Q: How does a nanobody grip a patch where leucine, valine and proline lie among charged and polar side chains? The target is a putative pre-16S rRNA nuclease from the Patescibacteria group.

Target sequence: MNYLGIDYGEAKIGVALATGPLAEPLTTINTNNAIKILEQLIQKHQIDKIIIGLPDGPVKFQVEEFIQKLRTMNYELITIDETLSSHDAREKLLHTTQSKRRLIEHQVAAALILQNYLDSEVLK

Starting nanobody: QVQLQESGGGLVQPGGSLRLSCAASGTTSKLYAMGWYRQAPGKERELVASIFKSGVTLYAESVEGRFTISRDNVKNTLYLQMNSLKPEDTAMYYCRDFRHGSWGQGTQVTVSS

Predicted structure:
Amino acid sequence: MNYLGIDYGEAKIGVALATGPLAEPLTTINTNNAIKILEQLIQKHQIDKIIIGLPDGPVKFQVEEFIQKLRTMNYELITIDETLSSHDAREKLLHTTQSKRRLIEHQVAAALILQNYLDSEVLK
Amino acid sequence: QVQLQESGGGLVQPGGSLRLSCAASGTTSKLYAMGWYRQAPGKERELVASIFKSGVTLYAESVEGRFTISRDNVKNTLYLQMNSLKPEDTAMYYCRDFRHGSWGQGTQVTVSS
């Protein structure tokens, strides 16, 4: 089973990949062209599930609209409440204030979201 | 709970090298991804390099090719090898465990002639 993890931002989206038990950062893409690029990544990596974090605040509505578009593509989408990782949620807010320096941080965040999901499934 | 302690900072001339260490202790079995941040006076803290349990690494553009992050999973120690140091690398360097959000107290690196 192959997974993508997604860290949604207004300008950039972090993407992580798991084909086994360990998530890895994959890439950072521009939000304005994300659907097209994600379709290519999903096909390339034969993705079965997409894991996406739901942030708090005003960007939440943009994430929900983005999720709705992905659902029309008939992929299994799992949303993760980022308040379950309170340190990660606080750190994400800090990262959004430094957009020029956040390319690698978006990929890190995506990998953390995906890894936390995978670990929670093992414990079930 | 994970505690982090950095070491290896110091004063070095431009073009020199330093190796930072970060010893992790406590509940280290769930360590997954770790990184080095730095904060120069008057600037925001920035991520410099990260390493994942798989061995995958990411670097900030400003240090790529000069810095190398590595980890020893037996000793639970994170390293940052810093080569070709420049005055703009002067900062307090912090180790971070991304899963638990833990920070070390930092180690000062000063690059000055």

A: It has to cover the nonpolar groups while giving any polar group it buries a partner. Every structure and binding effect here is a model's prediction, and none is an experimental finding. Numbering runs sequentially along each chain, without an antibody scheme. Each mutant is compared with the parent, the best design so far.

Q: Binder Val56, in CDR2, rests against target Glu24 and Pro25. Which direction does predicted binding move with Val56Ile?

A: Sharply downward, and the mutant has no reliable pose. Isoleucine is only one carbon larger, so room beside these strand residues may be tight.

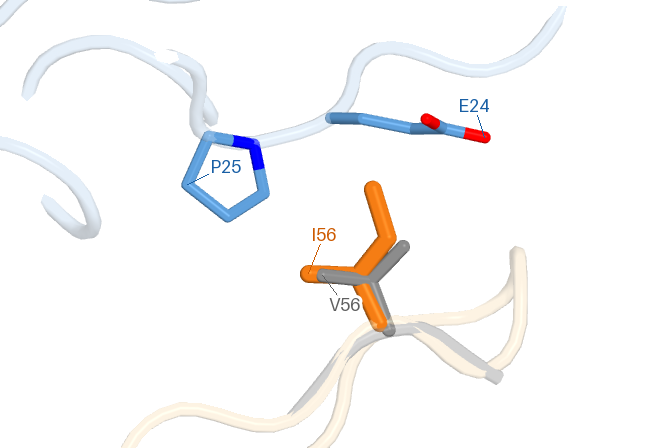
Val56Ile overlaid on the parent's pose near Glu24 and Pro25, with the old side chain gray, the new one orange and target residues blue. Here and below, any dashes link polar atoms that lie close in one sampled model; only those that persist from model to model count as bonds in the text.

Q: Binder Ser50, also in CDR2, just grazes target Val108. Would Ser50Ala count as affinity-maturing?

A: No, it severely erodes predicted affinity, and no convincing complex forms. So faint a contact does not explain the loss.

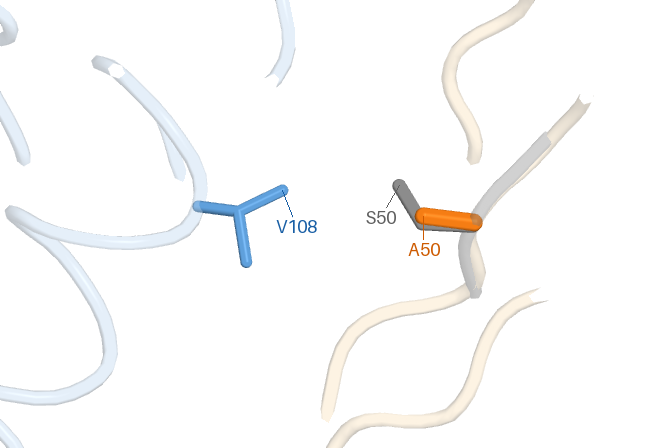
Ser50Ala overlaid on the parent's pose near target Val108.

Q: Binder Arg99, in CDR3, forms a salt bridge with target Asp119. Does Arg99Lys tend to improve or spoil binding?

A: It spoils modelled binding badly, leaving the placement uncertain. Lysine keeps the charge, so arginine's reach and broad guanidinium group probably matter.

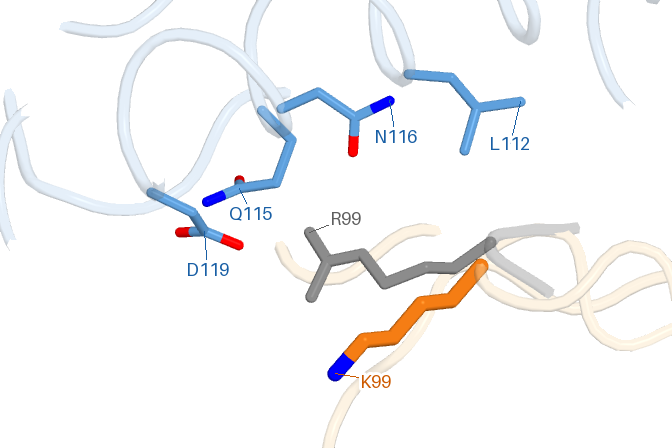
Arg99Lys overlaid on the parent's pose near target Leu112, Asn116 and Asp119.

Q: Binder Leu58, in CDR2, nestles against target Pro25, Ile104 and Gln107. True or false: Leu58Tyr would cost some binding.

A: True, much of the predicted binding is lost, with no trustworthy pose. A long, rigid ring may not fit where leucine sits between strand and helix.

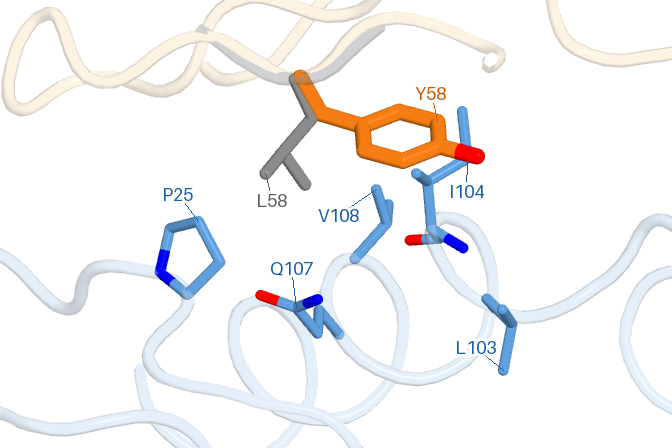
Leu58Tyr overlaid on the parent's pose near target Pro25, Ile104 and Gln107.

Q: Binder Tyr32, in CDR1, hydrogen-bonds to the backbone of target Ala23 and lies against Leu112 and Gln115. Which way does binding go with Tyr32Arg?

A: Far downward in the prediction, and the docking becomes doubtful. Arginine can donate hydrogen bonds, but a flexible, charged chain is probably a poor substitute for a ring beside leucine.

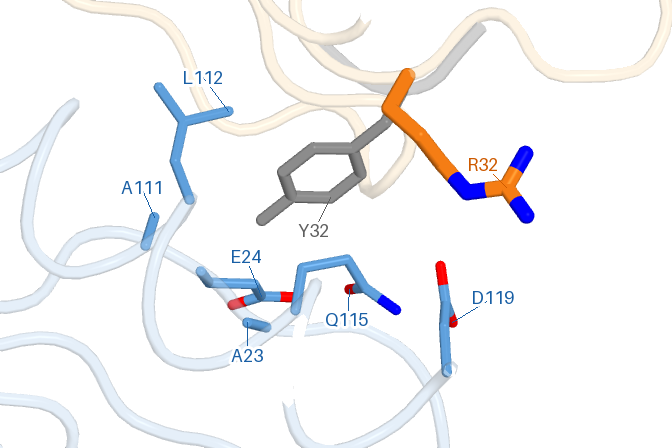
Tyr32Arg overlaid on the parent's pose near target Ala23, Leu112 and Gln115.

Q: Binder Ser29, in CDR1, has no lasting contact with the target. Does Ser29Lys mature affinity?

A: Yes, predicted affinity rises, and this mutant becomes the parent. The lysine makes no lasting contact either, so the interface offers no explanation.

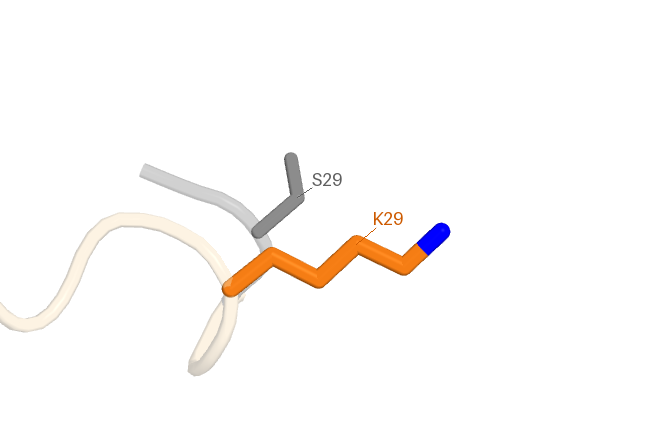
Ser29Lys, with no target residue close enough to draw.

Q: Binder Phe52, in CDR2, covers target Pro25, Val108 and Ala111. Is Phe52Ile likely to help or harm binding?

A: It does great harm to computed binding, and no dependable pose emerges. Isoleucine is also hydrophobic, but probably lacks the breadth to span this nonpolar patch.

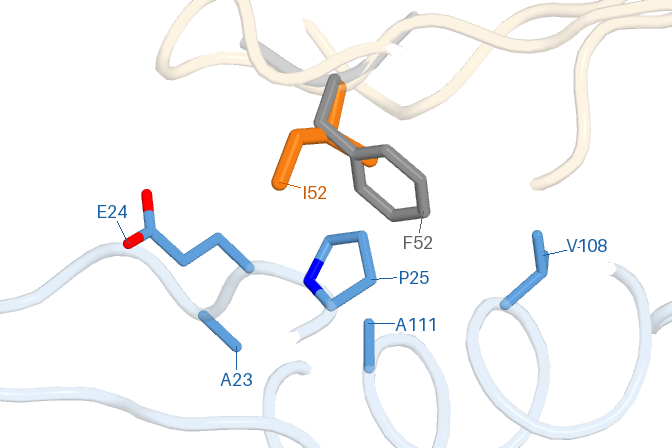
Phe52Ile overlaid on the parent's pose near target Pro25, Val108 and Ala111.

Q: Binder Val56 still sits against target Glu24 and Pro25. True or false: Val56Ser would give up binding.

A: False; predicted binding is retained, and the parent stays. Serine touches Pro25 and hydrogen-bonds to Glu24, perhaps offsetting the lost nonpolar contact. A smaller residue seems to fit where a larger one does not.

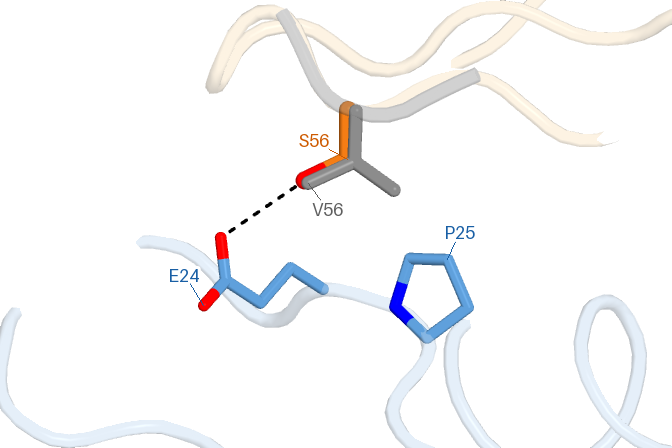
Val56Ser beside target Glu24 and Pro25.

Q: Binder Ser54, in CDR2, hydrogen-bonds to target Glu24. Where does Ser54Val take binding?

A: Steeply downward in the model, with no settled pose. Valine has no hydroxyl, which would likely leave the glutamate facing a nonpolar group without its partner.

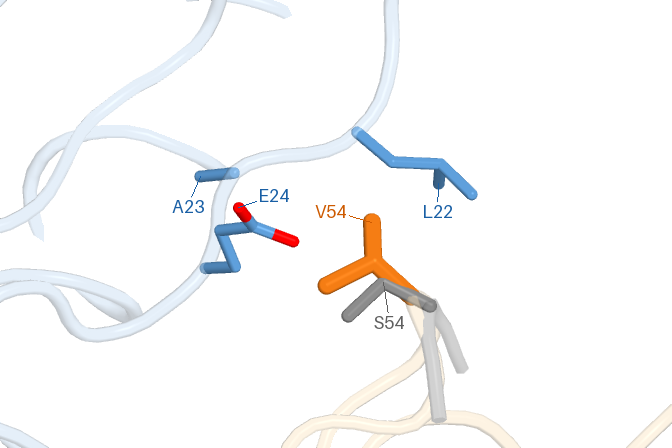
Ser54Val overlaid on the parent's pose near target Leu22, Ala23 and Glu24.

Q: In this parent, binder Tyr32 touches target Ala23, Leu112 and Gln115 and keeps its backbone hydrogen bond. Would Tyr32Val be an affinity-maturing edit?

A: No, it greatly erodes predicted affinity. Valine touches only Gln115. It seems too short to reach Ala23 and Leu112, and its side chain cannot hydrogen-bond.

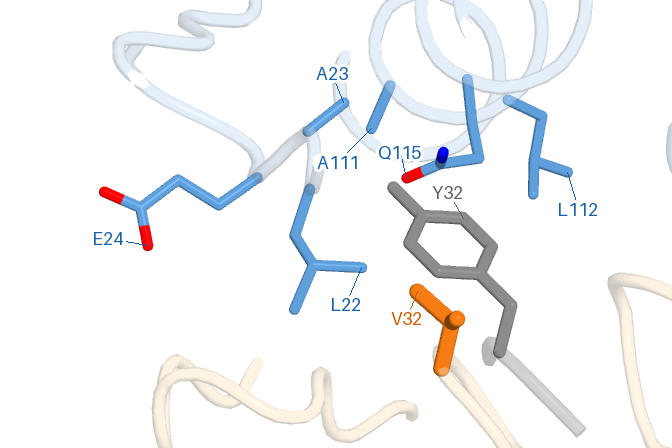
Tyr32Val near target Ala23, Leu112 and Gln115.

Q: Does Tyr32Pro, replacing the same contacts, improve or spoil binding?

A: It spoils it severely in the prediction, and the arrangement is uncertain. Proline offers neither the reach nor the hydroxyl, and may also distort CDR1.

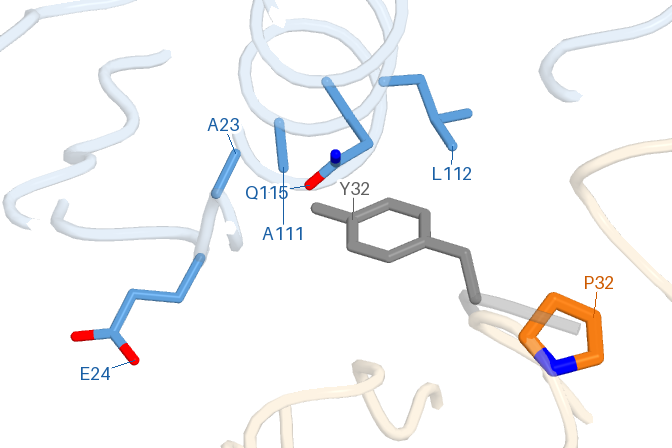
Tyr32Pro overlaid on the parent's pose near target Ala23, Leu112 and Gln115.

Q: Tyr32Phe keeps the ring that meets target Leu112 and Gln115 and drops the hydroxyl. True or false: it would cost binding.

A: True, the predicted loss is large, and the pose is unreliable. Since only the hydroxyl differs, its hydrogen bond to the Ala23 backbone is probably a key anchor.

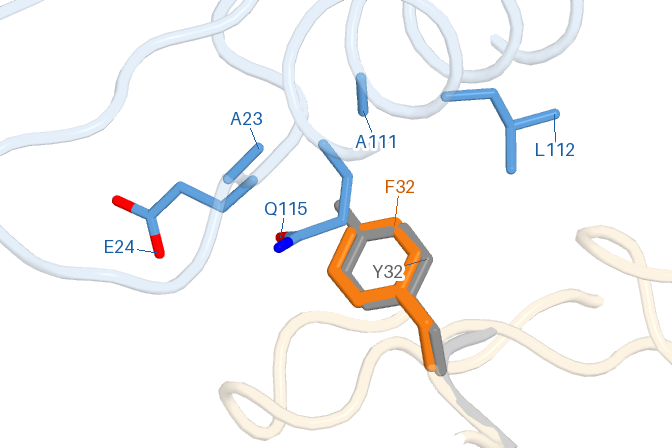
Tyr32Phe near target Ala23, Leu112 and Gln115.

Q: Which direction does binding move with Tyr32Leu, which sets an aliphatic chain among those same target residues?

A: Far downward again in the model, with no credible pose. Taken together, these replacements suggest that the site needs a hydroxyl held at the distance tyrosine's ring provides.

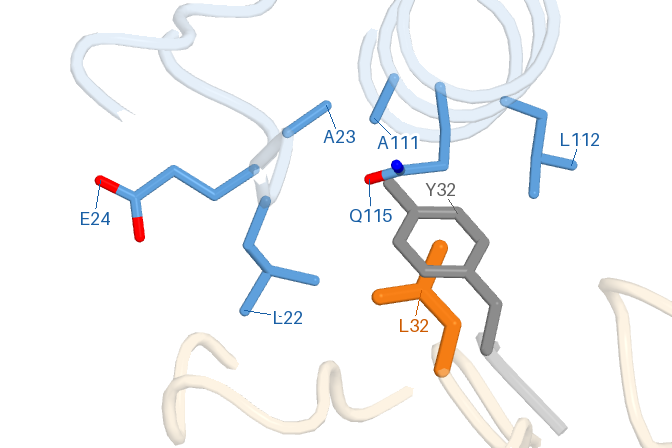
Tyr32Leu near target Ala23, Leu112 and Gln115.

Q: Binder Leu58 contacts target Pro25, Ile104 and Gln107. Would Leu58Ser mature affinity?

A: No, it erodes predicted affinity, though less than tyrosine does. Serine keeps only Ile104, while binder Tyr32 picks up target Leu22. With serine apparently too small and tyrosine too bulky, a medium nonpolar chain seems to suit this spot.

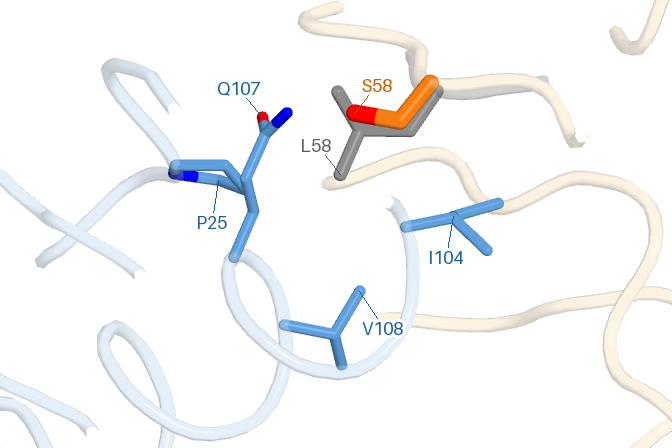
Leu58Ser near target Pro25, Ile104 and Gln107.

Q: Binder Lys53, in CDR2, leans on target Leu22. Does Lys53Leu tend to improve or spoil binding?

A: It improves predicted binding, and joins Ser29Lys in the parent. Leucine keeps the Leu22 contact, and binder Arg99 now also touches target Leu112. An uncharged, nonpolar side chain is plausibly a better neighbour for the target's loop leucine.

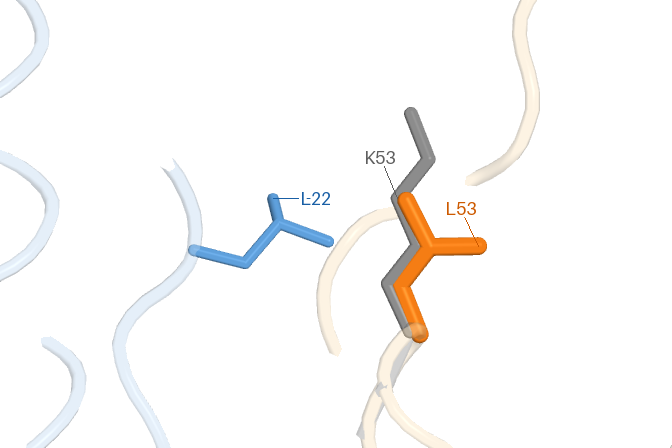
Lys53Leu beside target Leu22.

Q: Binder Ser54 still hydrogen-bonds to target Glu24. True or false: Ser54Thr would sacrifice some binding.

A: False; it gains predicted binding and is carried forward. Threonine keeps the hydrogen bond and adds packing against Leu22 and Glu24. Valine has nearly the same shape yet fares far worse, so the extra methyl appears useful only while the hydroxyl remains.

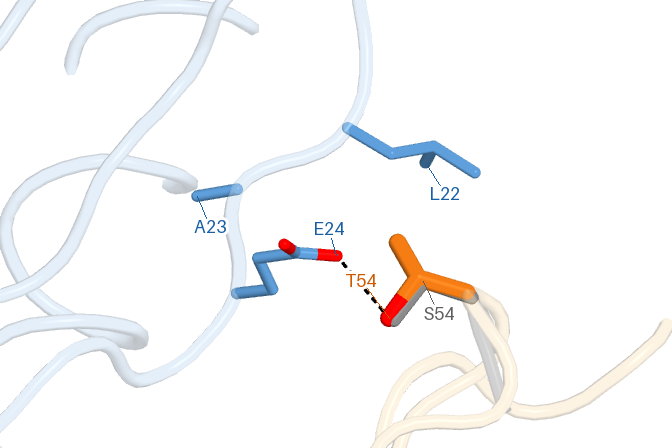
Ser54Thr near target Leu22, Ala23 and Glu24.

Q: Binder Lys30, in CDR1, makes no persistent target contact. Which way does Lys30Pro move binding?

A: Nowhere; the prediction stays about flat, and the parent keeps lysine. Proline is also out of contact. Binder Arg96 stops packing against target Leu93, at no evident cost.

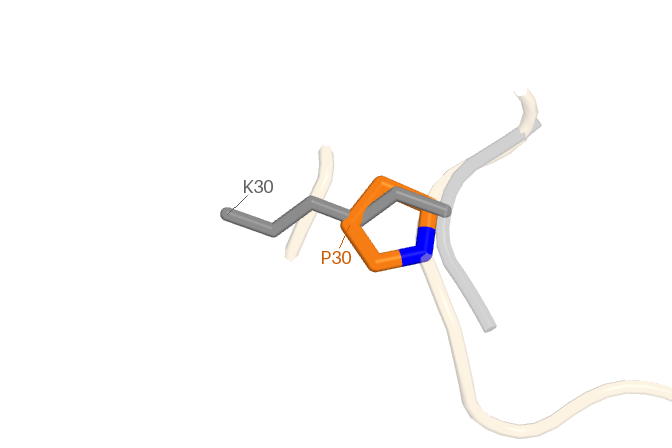
Lys30Pro, with no target residue close enough to draw.

Q: Binder Val56 remains against target Glu24 and Pro25. Would Val56Ala be considered affinity-maturing?

A: No, predicted affinity stays roughly level, and valine is kept. Alanine touches both residues, although binder Tyr32 loses its contact with target Leu22. As with serine, shrinking this side chain seems harmless.

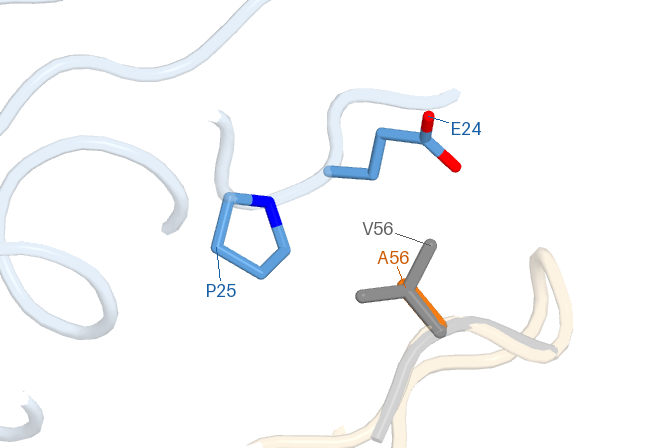
Val56Ala beside target Glu24 and Pro25.

Q: Which design comes out best overall?

A: The one carrying Ser29Lys, Lys53Leu and Ser54Thr. It is predicted to bind far better than the starting nanobody, and its interface is modelled with confidence.

Final nanobody: QVQLQESGGGLVQPGGSLRLSCAASGTTKKLYAMGWYRQAPGKERELVASIFLTGVTLYAESVEGRFTISRDNVKNTLYLQMNSLKPEDTAMYYCRDFRHGSWGQGTQVTVSS

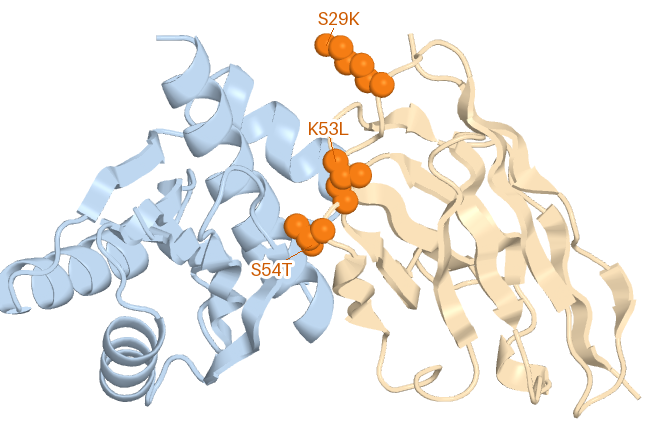
The whole final complex, with the target pale blue, the binder pale orange and side chains that differ from the start as orange spheres.

Q: What does this target want from a binder?

A: The predictions favor nonpolar packing bordered by precisely placed polar groups. Binder Tyr32 supplies a ring for target Leu112 and Gln115 and a hydroxyl for the Ala23 backbone. Binder Phe52 spreads an aromatic face over target Pro25, Val108 and Ala111, and binder Leu58 fits between target Pro25, Ile104 and Gln107. Binder Arg99 pairs with target Asp119 and hydrogen-bonds to Asn116.

Around target Leu22 and Glu24, the predictions favor leucine at binder position 53, threonine at 54, and nothing larger than valine at 56. They also prefer lysine at 29 and serine at 50, for reasons the contacts do not reveal.

Other contacts in the final model are untested by edits. Binder Leu47 meets target Ile104 and Glu105, and binder Phe98 meets target Val108 and Leu112. Binder Glu44 and Glu46 form salt bridges with target Lys100 and Arg102, respectively. Binder Tyr37 and Arg96 hydrogen-bond to the target backbone from Lys92 to Leu94, while binder Arg45 and Trp103 lie against target His95.

Q: And what should a design avoid?

A: The predictions argue against removing the hydroxyl at binder position 32 or 54, adding bulk at 56 or 58, and shrinking 52 or 58. They also warn against assuming that similar residues are interchangeable: phenylalanine for Tyr32, lysine for Arg99 and isoleucine for Val56 each bring a large loss in modelled binding.